A phenylalanine on one of the target's helices is the landmark of this site: the antibody's CDR-H3 loop rests several side chains against it. The target is a DNA-binding MarR family transcriptional regulator from Acidobacteriaceae, and the binder is an antibody Fv. Every structure and outcome here is a model's prediction, and none comes from the lab.

Target sequence: MDESQRDQRYQQTRQALRAMKRILTHFRVLMDDELRPQGVTTAQMQVLFAVRNTPGSSGAQLARSCYITPQTTQALLKHLEEAGFIVRGKDPVNDRIVTARITPAGERLVQSVEKTVRGLQAGLWQGVTDSELTRFNALLERCLCNLDIADESAGGCR

Starting Fv, VH and VL: VH: EVQLVESGGGLVQPGGSLRLSCAASGFTIDFYNIHWVRQAPGKGLEWVASIGDGGGSTSYADSVKGRFTISADTSKNTAYLQMNSLRAEDTAVYYCARSVKGSFFYPPSNAMNYWGQGTLVTVSS VL: DIQMTQSPSSLSASVGDRVTITCRASQSIFNELAWYQQKPGSAPSLLIYSASNLQSGVPSRFSGSRSGTDFTLTISSLQPEDFATYYCQQYRYSPPWTFGQGTKVEIK

Predicted starting complex, target first:
Amino acid sequence: MDESQRDQRYQQTRQALRAMKRILTHFRVLMDDELRPQGVTTAQMQVLFAVRNTPGSSGAQLARSCYITPQTTQALLKHLEEAGFIVRGKDPVNDRIVTARITPAGERLVQSVEKTVRGLQAGLWQGVTDSELTRFNALLERCLCNLDIADESAGGCR
Amino acid sequence: EVQLVESGGGLVQPGGSLRLSCAASGFTIDFYNIHWVRQAPGKGLEWVASIGDGGGSTSYADSVKGRFTISADTSKNTAYLQMNSLRAEDTAVYYCARSVKGSFFYPPSNAMNYWGQGTLVTVSS
Amino acid sequence: DIQMTQSPSSLSASVGDRVTITCRASQSIFNELAWYQQKPGSAPSLLIYSASNLQSGVPSRFSGSRSGTDFTLTISSLQPEDFATYYCQQYRYSPPWTFGQGTKVEIK
Repeated sequence: MDESQRDQRYQQTRQALRAMKRILTHFRVLMDDELRPQGVTTAQMQVLFAVRNTPGSSGAQLARSCYITPQTTQALLKHLEEAGFIVRGKDPVNDRIVTARITPAGERLVQSVEKTVRGLQAGLWQGVTDSELTRFNALLERCLCNLDIADESAGGCR
Repeated sequence: EVQLVESGGGLVQPGGSLRLSCAASGFTIDFYNIHWVRQAPGKGLEWVASIGDGGGSTSYADSVKGRFTISADTSKNTAYLQMNSLRAEDTAVYYCARSVKGSFFYPPSNAMNYWGQGTLVTVSS
Repeated sequence: DIQMTQSPSSLSASVGDRVTITCRASQSIFNELAWYQQKPGSAPSLLIYSASNLQSGVPSRFSGSRSGTDFTLTISSLQPEDFATYYCQQYRYSPPWTFGQGTKVEIK
């Protein structure tokens, strides 16, 4: 393998990483624009989906699963509660723990937002065949496994 | 209150058929994944089948492919497992369980956070 | 298919003991692993999701951890209600989502 071929490969891989970052960044902007009339942000929706996924979760658990600070989590939960999308309560085993549960209004919001996101995703993948998407997902999985393999204790993907 | 109630189990001869039902209450199945998991007497848990998207996405264990069909009737908020060509090794307690579908905002999770009480299927001559 | 190798298959312990149960995945599943508890005559119940997150209502004496493809459930001080069978389950993005063989925790 000559030096020119190694350099071309490096440029191609950098281009792929740059494109992935730009796609995710722009998709988030488009999502926030579409969600603005519904009175919610993508950050609030991330927390609401986490609350739906694990009913009765604490703020600390939600902060960890959403990769945000406890302070940011509390602000997002306060907004969701004031808007009627969640209710707070106490954990049945340890009543010092304040928990969150989704309301019927929150469930309806989740349904509406999922419909909006599905529409944006369809636009993003326009012109991409099912075969191409299958191959793309396989490449992404290999890359994810390579990152996990970098952990010395990982068994590795095959 | 979230509940899952299985029914339709019983005694059947090899080669026979049964249809199991999983009636859901406290949530709508449209926006959750429903799973069937079975447990043979004295044995461990085995995933059997799953349905999501209100019936648009199904998957099956190799041991039941072609013999079992999972379906959903969203108007009745009920999932079904049609079991055909039953064999002795299909004898088990059949549980239905729920998980939350993934979204762009939150990674998919097929951790089964609610389970029914199970219904016994015995395949014996 | 992803195989889950759970050990030990059974153990005997006393109230107050620290108990450790291990699952090994045959390939990377990231943190997409759940732990379930099943008492005799009952359905399984979720203890831990995403390898280390406690389900609501689960006592803090339960904890989960991950090191590569090795996953551990720990009960820090065993209580009488913890005598049960424990299962791990991987749920990596596509089926089949396989269970470990189970670990029966019995009174010594």

Numbering is sequential along each chain, with no antibody scheme applied. Binder residues are marked VH or VL.

That phenylalanine is target F49, contacted by VH S103, F105 and Y106. VH F105 also lies among target M31, L35, T42, M45, V113 and V117. Nearby, CDR-H1 meets target R52, E107 and Q111, while VL reaches the target's C-terminal region. Each round mutates the parent sequence, meaning the best design so far.

Round 1 is VH F31Y + VL S56A. VH F31, in CDR-H1, packs against target Q111, and VL S56, in CDR-L2, touches target G56 and hydrogen bonds to its backbone. Given this pair, the model expects improved binding, and the variant becomes the parent sequence. VH Y31 keeps Q111, adds packing against target E107 and makes a backbone hydrogen bond with target R52. VL A56 still touches G56 without the hydrogen bond, and VL bonds to target D148 and Q61 also go. Tyrosine may suit this polar patch better, but neither mutation is tested alone.

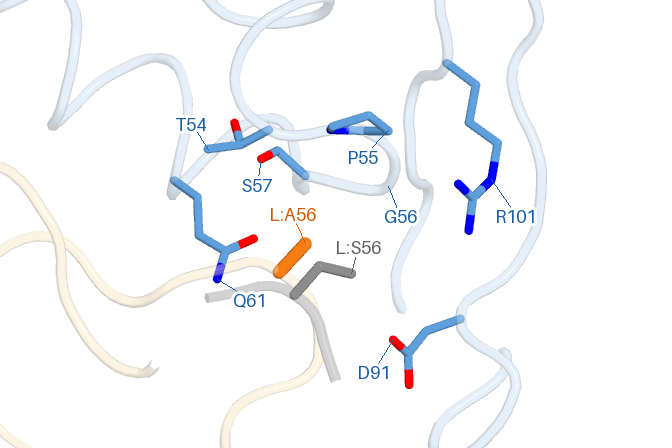
VL S56A near target P55, G56 and S57, with the old side chain gray, the new one orange and target residues blue. In every panel, a dashed line is a polar contact in that particular model; only those that persist from model to model count as bonds in the text.

Round 2 is VH Y31R, replacing the tyrosine that contacts target R52, E107 and Q111. The predicted verdict is an impaired binder. The arginine keeps Q111 and forms a salt bridge with target E114, but it brings positive charge close to R52, and neighboring VH Y32 loses its hold on E107. Those costs probably outweigh the new salt bridge.

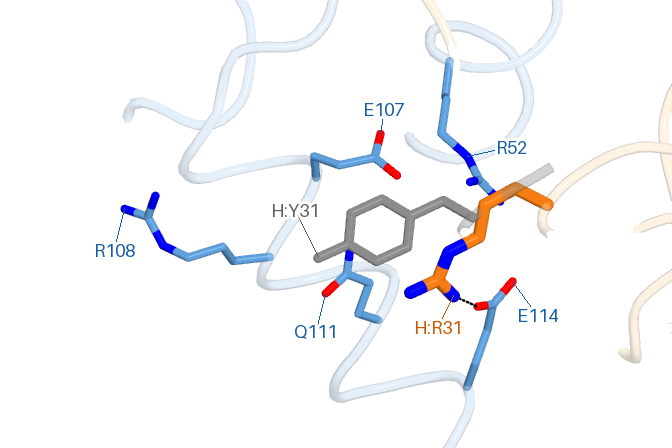
VH Y31R among target R52, E107, Q111 and E114.

Round 3 is VH Y31F + Y32E. Both tyrosines contact target R52 and E107, with VH Y32 hydrogen bonding to the latter. Predicted affinity falls far below that of the parent sequence, and the model cannot place the antibody with confidence. Since the starting design docks with phenylalanine at VH 31, suspicion falls on the glutamate, which removes a ring and would put negative charge beside E107.

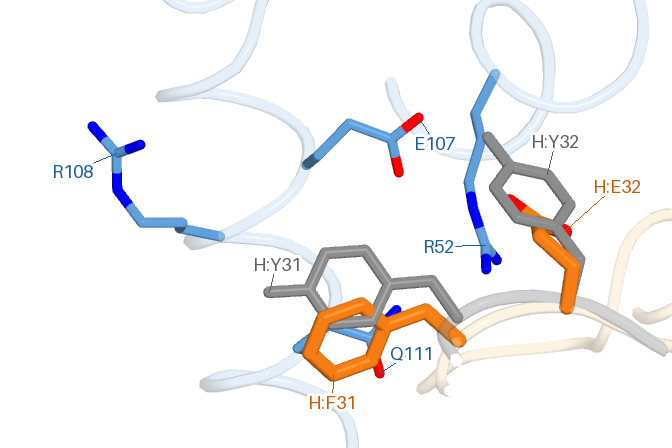
VH Y31F + Y32E laid onto the parent's pose, near target R52, E107 and Q111.

Round 4 is VH Y32N + VL L54T. VH Y32 lies against target R52 and E107, while VL L54, in CDR-L2, only grazes target Q61. With these mutations, the complex is predicted to form far less readily. No reliable pose emerges. Asparagine may be too short to do the tyrosine's work, although the threonine could share the blame.

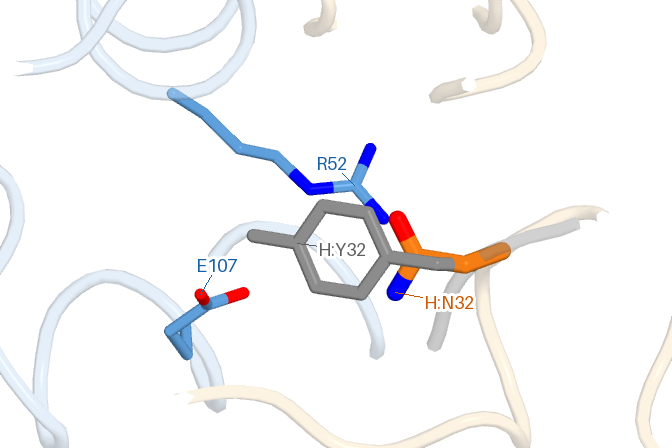
VH Y32N laid onto the parent's pose, beside target R52 and E107.

Round 5 is VH Y114G + VL N31Y. VH Y114, at the end of CDR-H3, rests on target P55, and VL N31, in CDR-L1, has no lasting contact. The model expects greatly diminished binding and settles on no convincing arrangement. Glycine could loosen the base of the loop, or the new tyrosine could crowd the interface. The pair cannot tell us which.

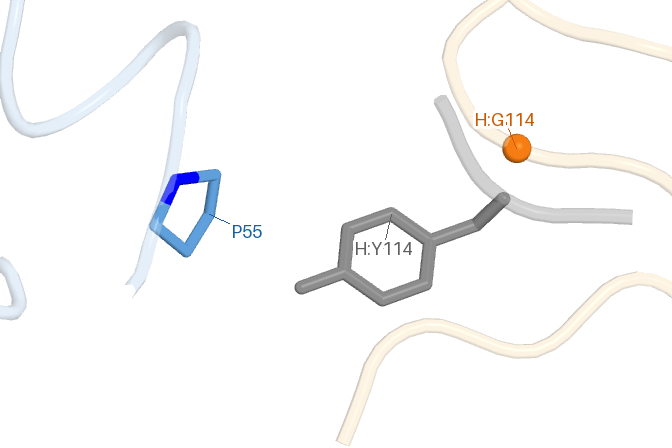
VH Y114G next to target P55.

Round 6 is VH Y32E + G102H. The tyrosine contacts target R52 and E107, and the CDR-H3 glycine brushes target E114. The computed verdict is a badly impaired binder, with no trustworthy pose. Glutamate at VH 32 again accompanies a large loss, though histidine may do its own harm where the loop needs glycine's small size or flexibility.

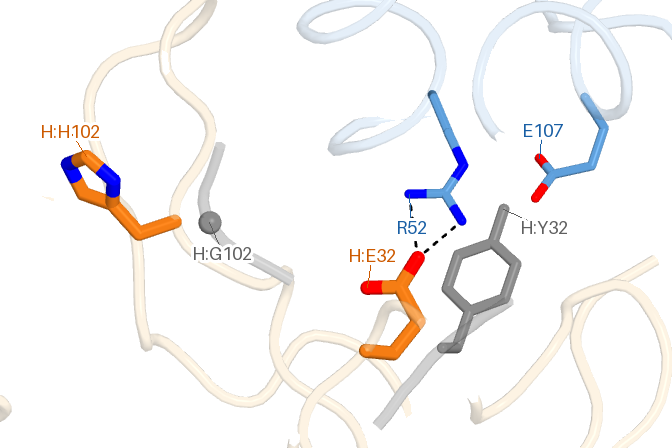
VH Y32E + G102H, with target R52 and E107.

Round 7 is VH V100K + Y106F, both in CDR-H3. VH V100 sits against target N53, and VH Y106 against target A50 and N53. Predicted affinity declines steeply, and the docking becomes uncertain. One mutation puts a long, charged side chain in place of a compact one, and the other removes a hydroxyl. This round alone cannot separate their effects.

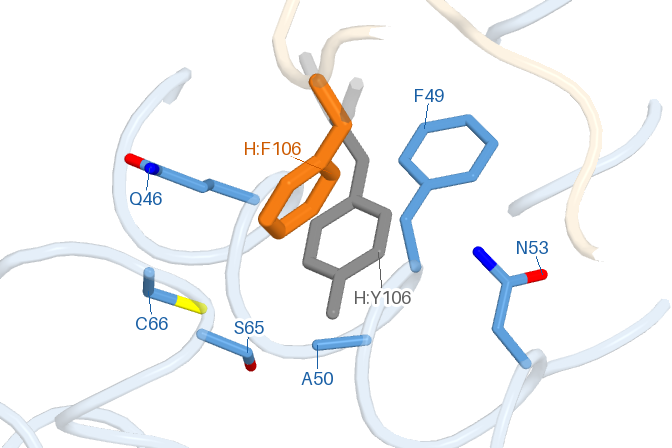
VH Y106F among target F49, A50, N53, S65 and C66.

Round 8 is VL N31L, at a position with no stable target contact. Upon this mutation, the modelled complex forms less readily. The leucine finds no steady partner either. Elsewhere, VL gains polar contacts with target S65, D148 and D151, while VH Y32 lets go of target E107 and VL S28 leaves target C157. The effect seems indirect, and local contacts do not explain it.

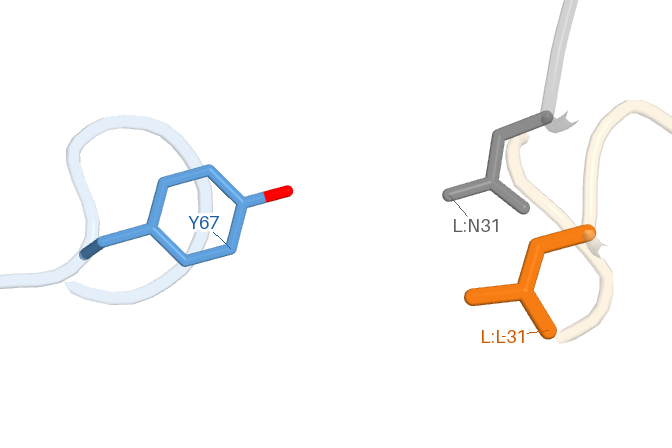
VL N31L near target Y67.

Round 9 is VH R98H + VL Y93N. VH R98, at the base of CDR-H3, lightly touches target R52, and VL Y93, in CDR-L3, lightly touches target E141. The model expects diminished binding. VH H98 has no steady contact, VL N93 still skims E141, and VH Y32 loses its packing against target E107. The old residues may help shape their loops, but such small contact changes give no clear cause.

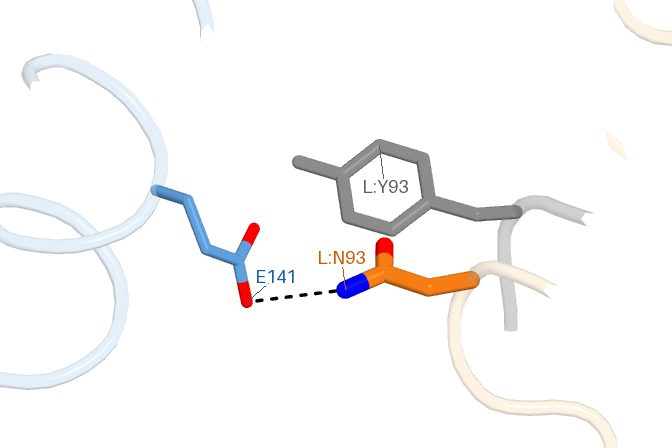
VL Y93N beside target E141.

Round 10 is VH V100K alone, changing the valine that sits against target N53. The predicted verdict is a severely impaired binder, again without a dependable pose. Lysine is therefore enough to account for round 7, which leaves the effect of VH Y106F unknown. It probably fits poorly in the valine's space and brings positive charge too near target R52.

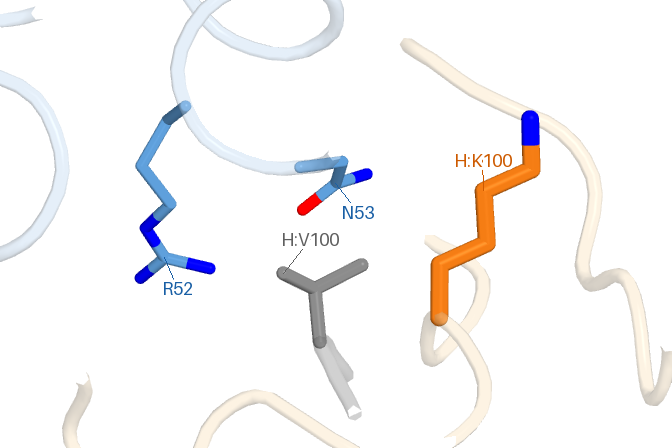
VH V100K beside target R52 and N53.

Round 11 is VH P108Y, at a CDR-H3 proline that makes no consistent target contact. Predicted affinity improves greatly, and this variant becomes the parent sequence. The tyrosine packs against target Y67 and makes a backbone hydrogen bond with target N53. VH Y106 gains target C66, and VH N110 bonds to the N53 backbone. VH K101 no longer sits near the like charge of target R118, though VH D53 also loses its salt bridge to that arginine. Removing proline probably lets the loop resettle, while the ring reaches additional surface.

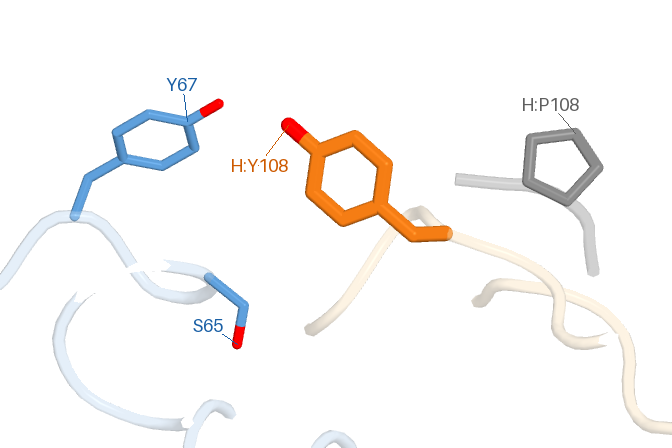
VH P108Y near target S65 and Y67, with the old binder laid onto the new pose.

Round 12 is VH T28S + Y108V. VH T28, in CDR-H1, grazes target Q111, and VH Y108 contacts target N53 and Y67. With this pair, the complex is predicted to form less readily. Serine grazes Q111 as before, and valine retains the backbone bond with N53 but no longer reaches Y67. The lost ring contact is the likelier cause, although it is not isolated.

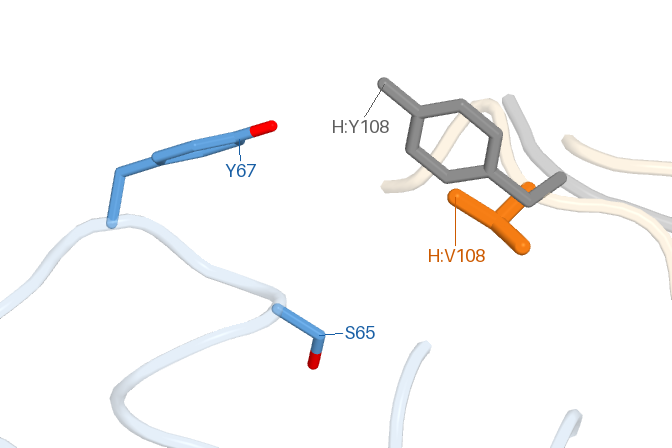
VH Y108V near target S65 and Y67.

Round 13 is VL L54V, where the leucine makes only glancing contact with target Q61. The model expects essentially unaltered binding, so the parent sequence stays. The valine forms a backbone hydrogen bond with Q61, to no evident benefit. This peripheral side chain appears to matter little, which points further toward VH Y32N in round 4.

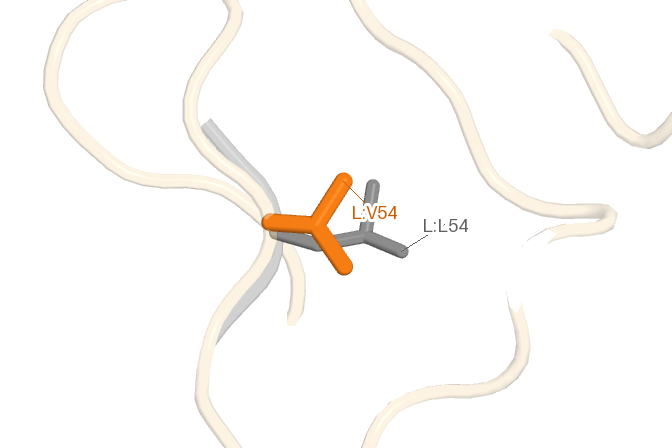
VL L54V, with no target residue close enough to be drawn.

Round 14 is VH Y31L + S103F. In the present parent sequence, VH Y31 packs against target Q111, and VH S103 against target F49. The computed verdict is a greatly impaired binder. The leucine keeps Q111 and makes a backbone bond with target R52, and the phenylalanine touches F49 and target V113. However, the pose shifts: VH F105 loses target M31, VH V100 loses R52, and VH K101 returns near target R118. The added bulk at VH 103 may pry the loop from its seat, though the leucine could contribute.

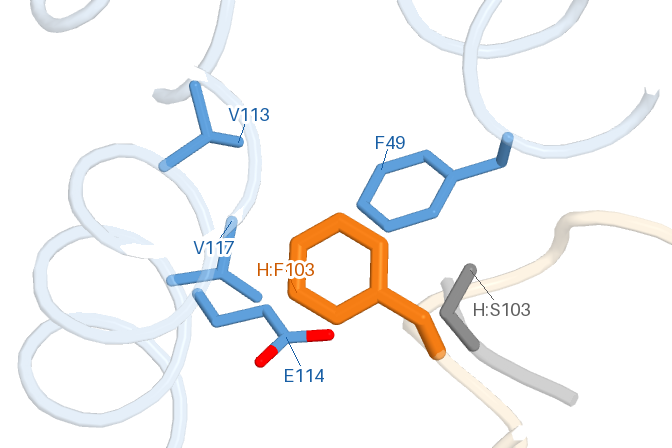
VH S103F among target F49, V113, E114 and V117.

Round 15 is VH Y31D, removing the ring that lies on target Q111. Predicted affinity shows no real departure from the parent sequence, which is retained. Aspartate gives up that packing and sits near the like charge of target E107, but makes a backbone hydrogen bond with target R52. These changes may roughly cancel. A ring is apparently optional here in this parent, and the tolerance makes VH S103F the stronger suspect in round 14.

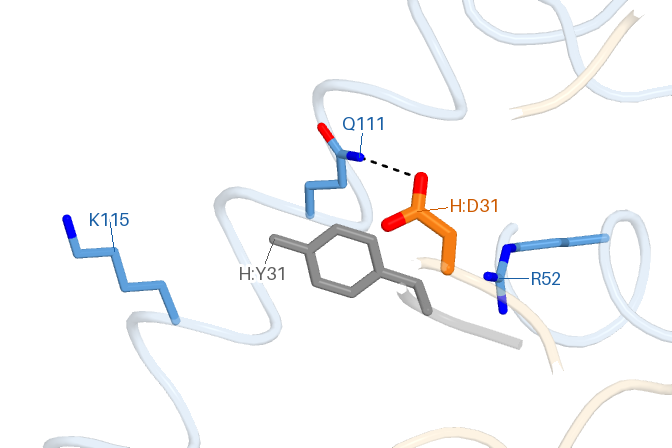
VH Y31D near target R52, Q111 and K115.

Round 16 is VH Y32W + Y114L. VH Y32 packs against target R52 and E107 and hydrogen bonds to E107, while VH Y114 rests on target P55. The modelled complex forms about as readily, and the parent sequence is kept. Tryptophan preserves the R52 packing and the E107 hydrogen bond, presumably because it too combines a ring with a donor. Leucine loses steady contact with P55, so that contact looks dispensable and is unlikely to explain round 5 by itself.

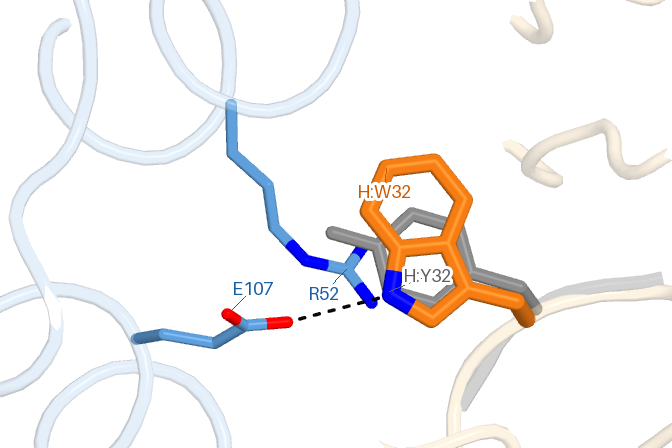
VH Y32W beside target R52 and E107.

Round 17 is VH V100H + Y106I. VH V100 now contacts target R52 and N53. VH Y106 covers target F49, A50, N53, S65 and C66 and hydrogen bonds to S65. Given these mutations, the model expects much weaker binding. Histidine adds hydrogen bonds with R52 and N53, but isoleucine retains only F49 and A50, and VH Y108 loses its backbone bond with N53. The new bonds evidently do not compensate. Lost tyrosine coverage and crowding at VH 100 are both plausible causes.

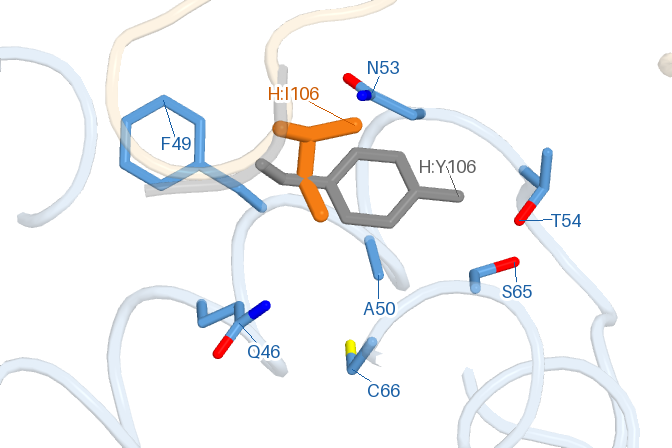
VH Y106I among target F49, A50, N53, S65 and C66.

The best design is the one from round 11, carrying VH F31Y + P108Y and VL S56A. It is predicted to bind far better than the starting Fv, and the model is confident of its interface.

Final Fv, VH and VL: VH: EVQLVESGGGLVQPGGSLRLSCAASGFTIDYYNIHWVRQAPGKGLEWVASIGDGGGSTSYADSVKGRFTISADTSKNTAYLQMNSLRAEDTAVYYCARSVKGSFFYPYSNAMNYWGQGTLVTVSS VL: DIQMTQSPSSLSASVGDRVTITCRASQSIFNELAWYQQKPGSAPSLLIYSASNLQAGVPSRFSGSRSGTDFTLTISSLQPEDFATYYCQQYRYSPPWTFGQGTKVEIK

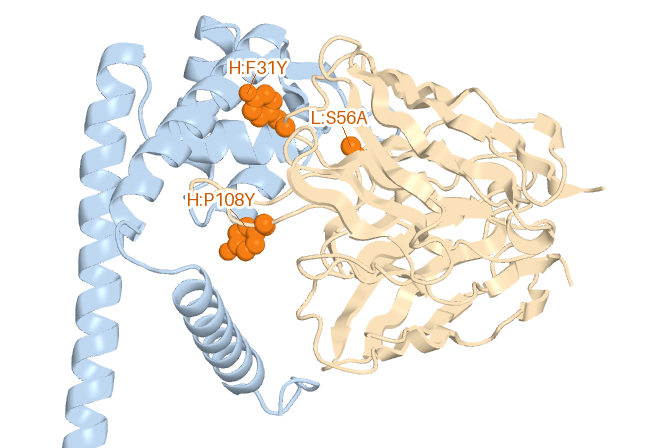
The whole final complex, with the target pale blue, the binder pale orange and side chains that differ from the start as orange spheres.

The predictions favor an interface built on CDR-H3. VH F105 occupies the largely hydrophobic patch around target F49, and VH F104 meets target F27, although neither is mutated in these rounds. VH Y106 spans F49 to target S65 and C66, and an aromatic residue at VH 108 reaches target Y67. Compact side chains seem best at VH 100, 102 and 103. In CDR-H1, VH 32 favors a ring that can donate a hydrogen bond to target E107, while VH 31 is more permissive. VL adds salt bridges, also untested, from its R66 to target D148 and its R92 to target E141.

The predictions argue most clearly against positive charge near target R52, whether at VH 31 or VH 100, and against leucine at VL 31. Less certainly, since these come from paired mutations, they discourage short polar residues at VH 32, bulk at VH 103, glycine at VH 114 and loss of the rings at VH 106 and 108. Added contacts appear to help only when CDR-H3 stays seated against target F49 and N53.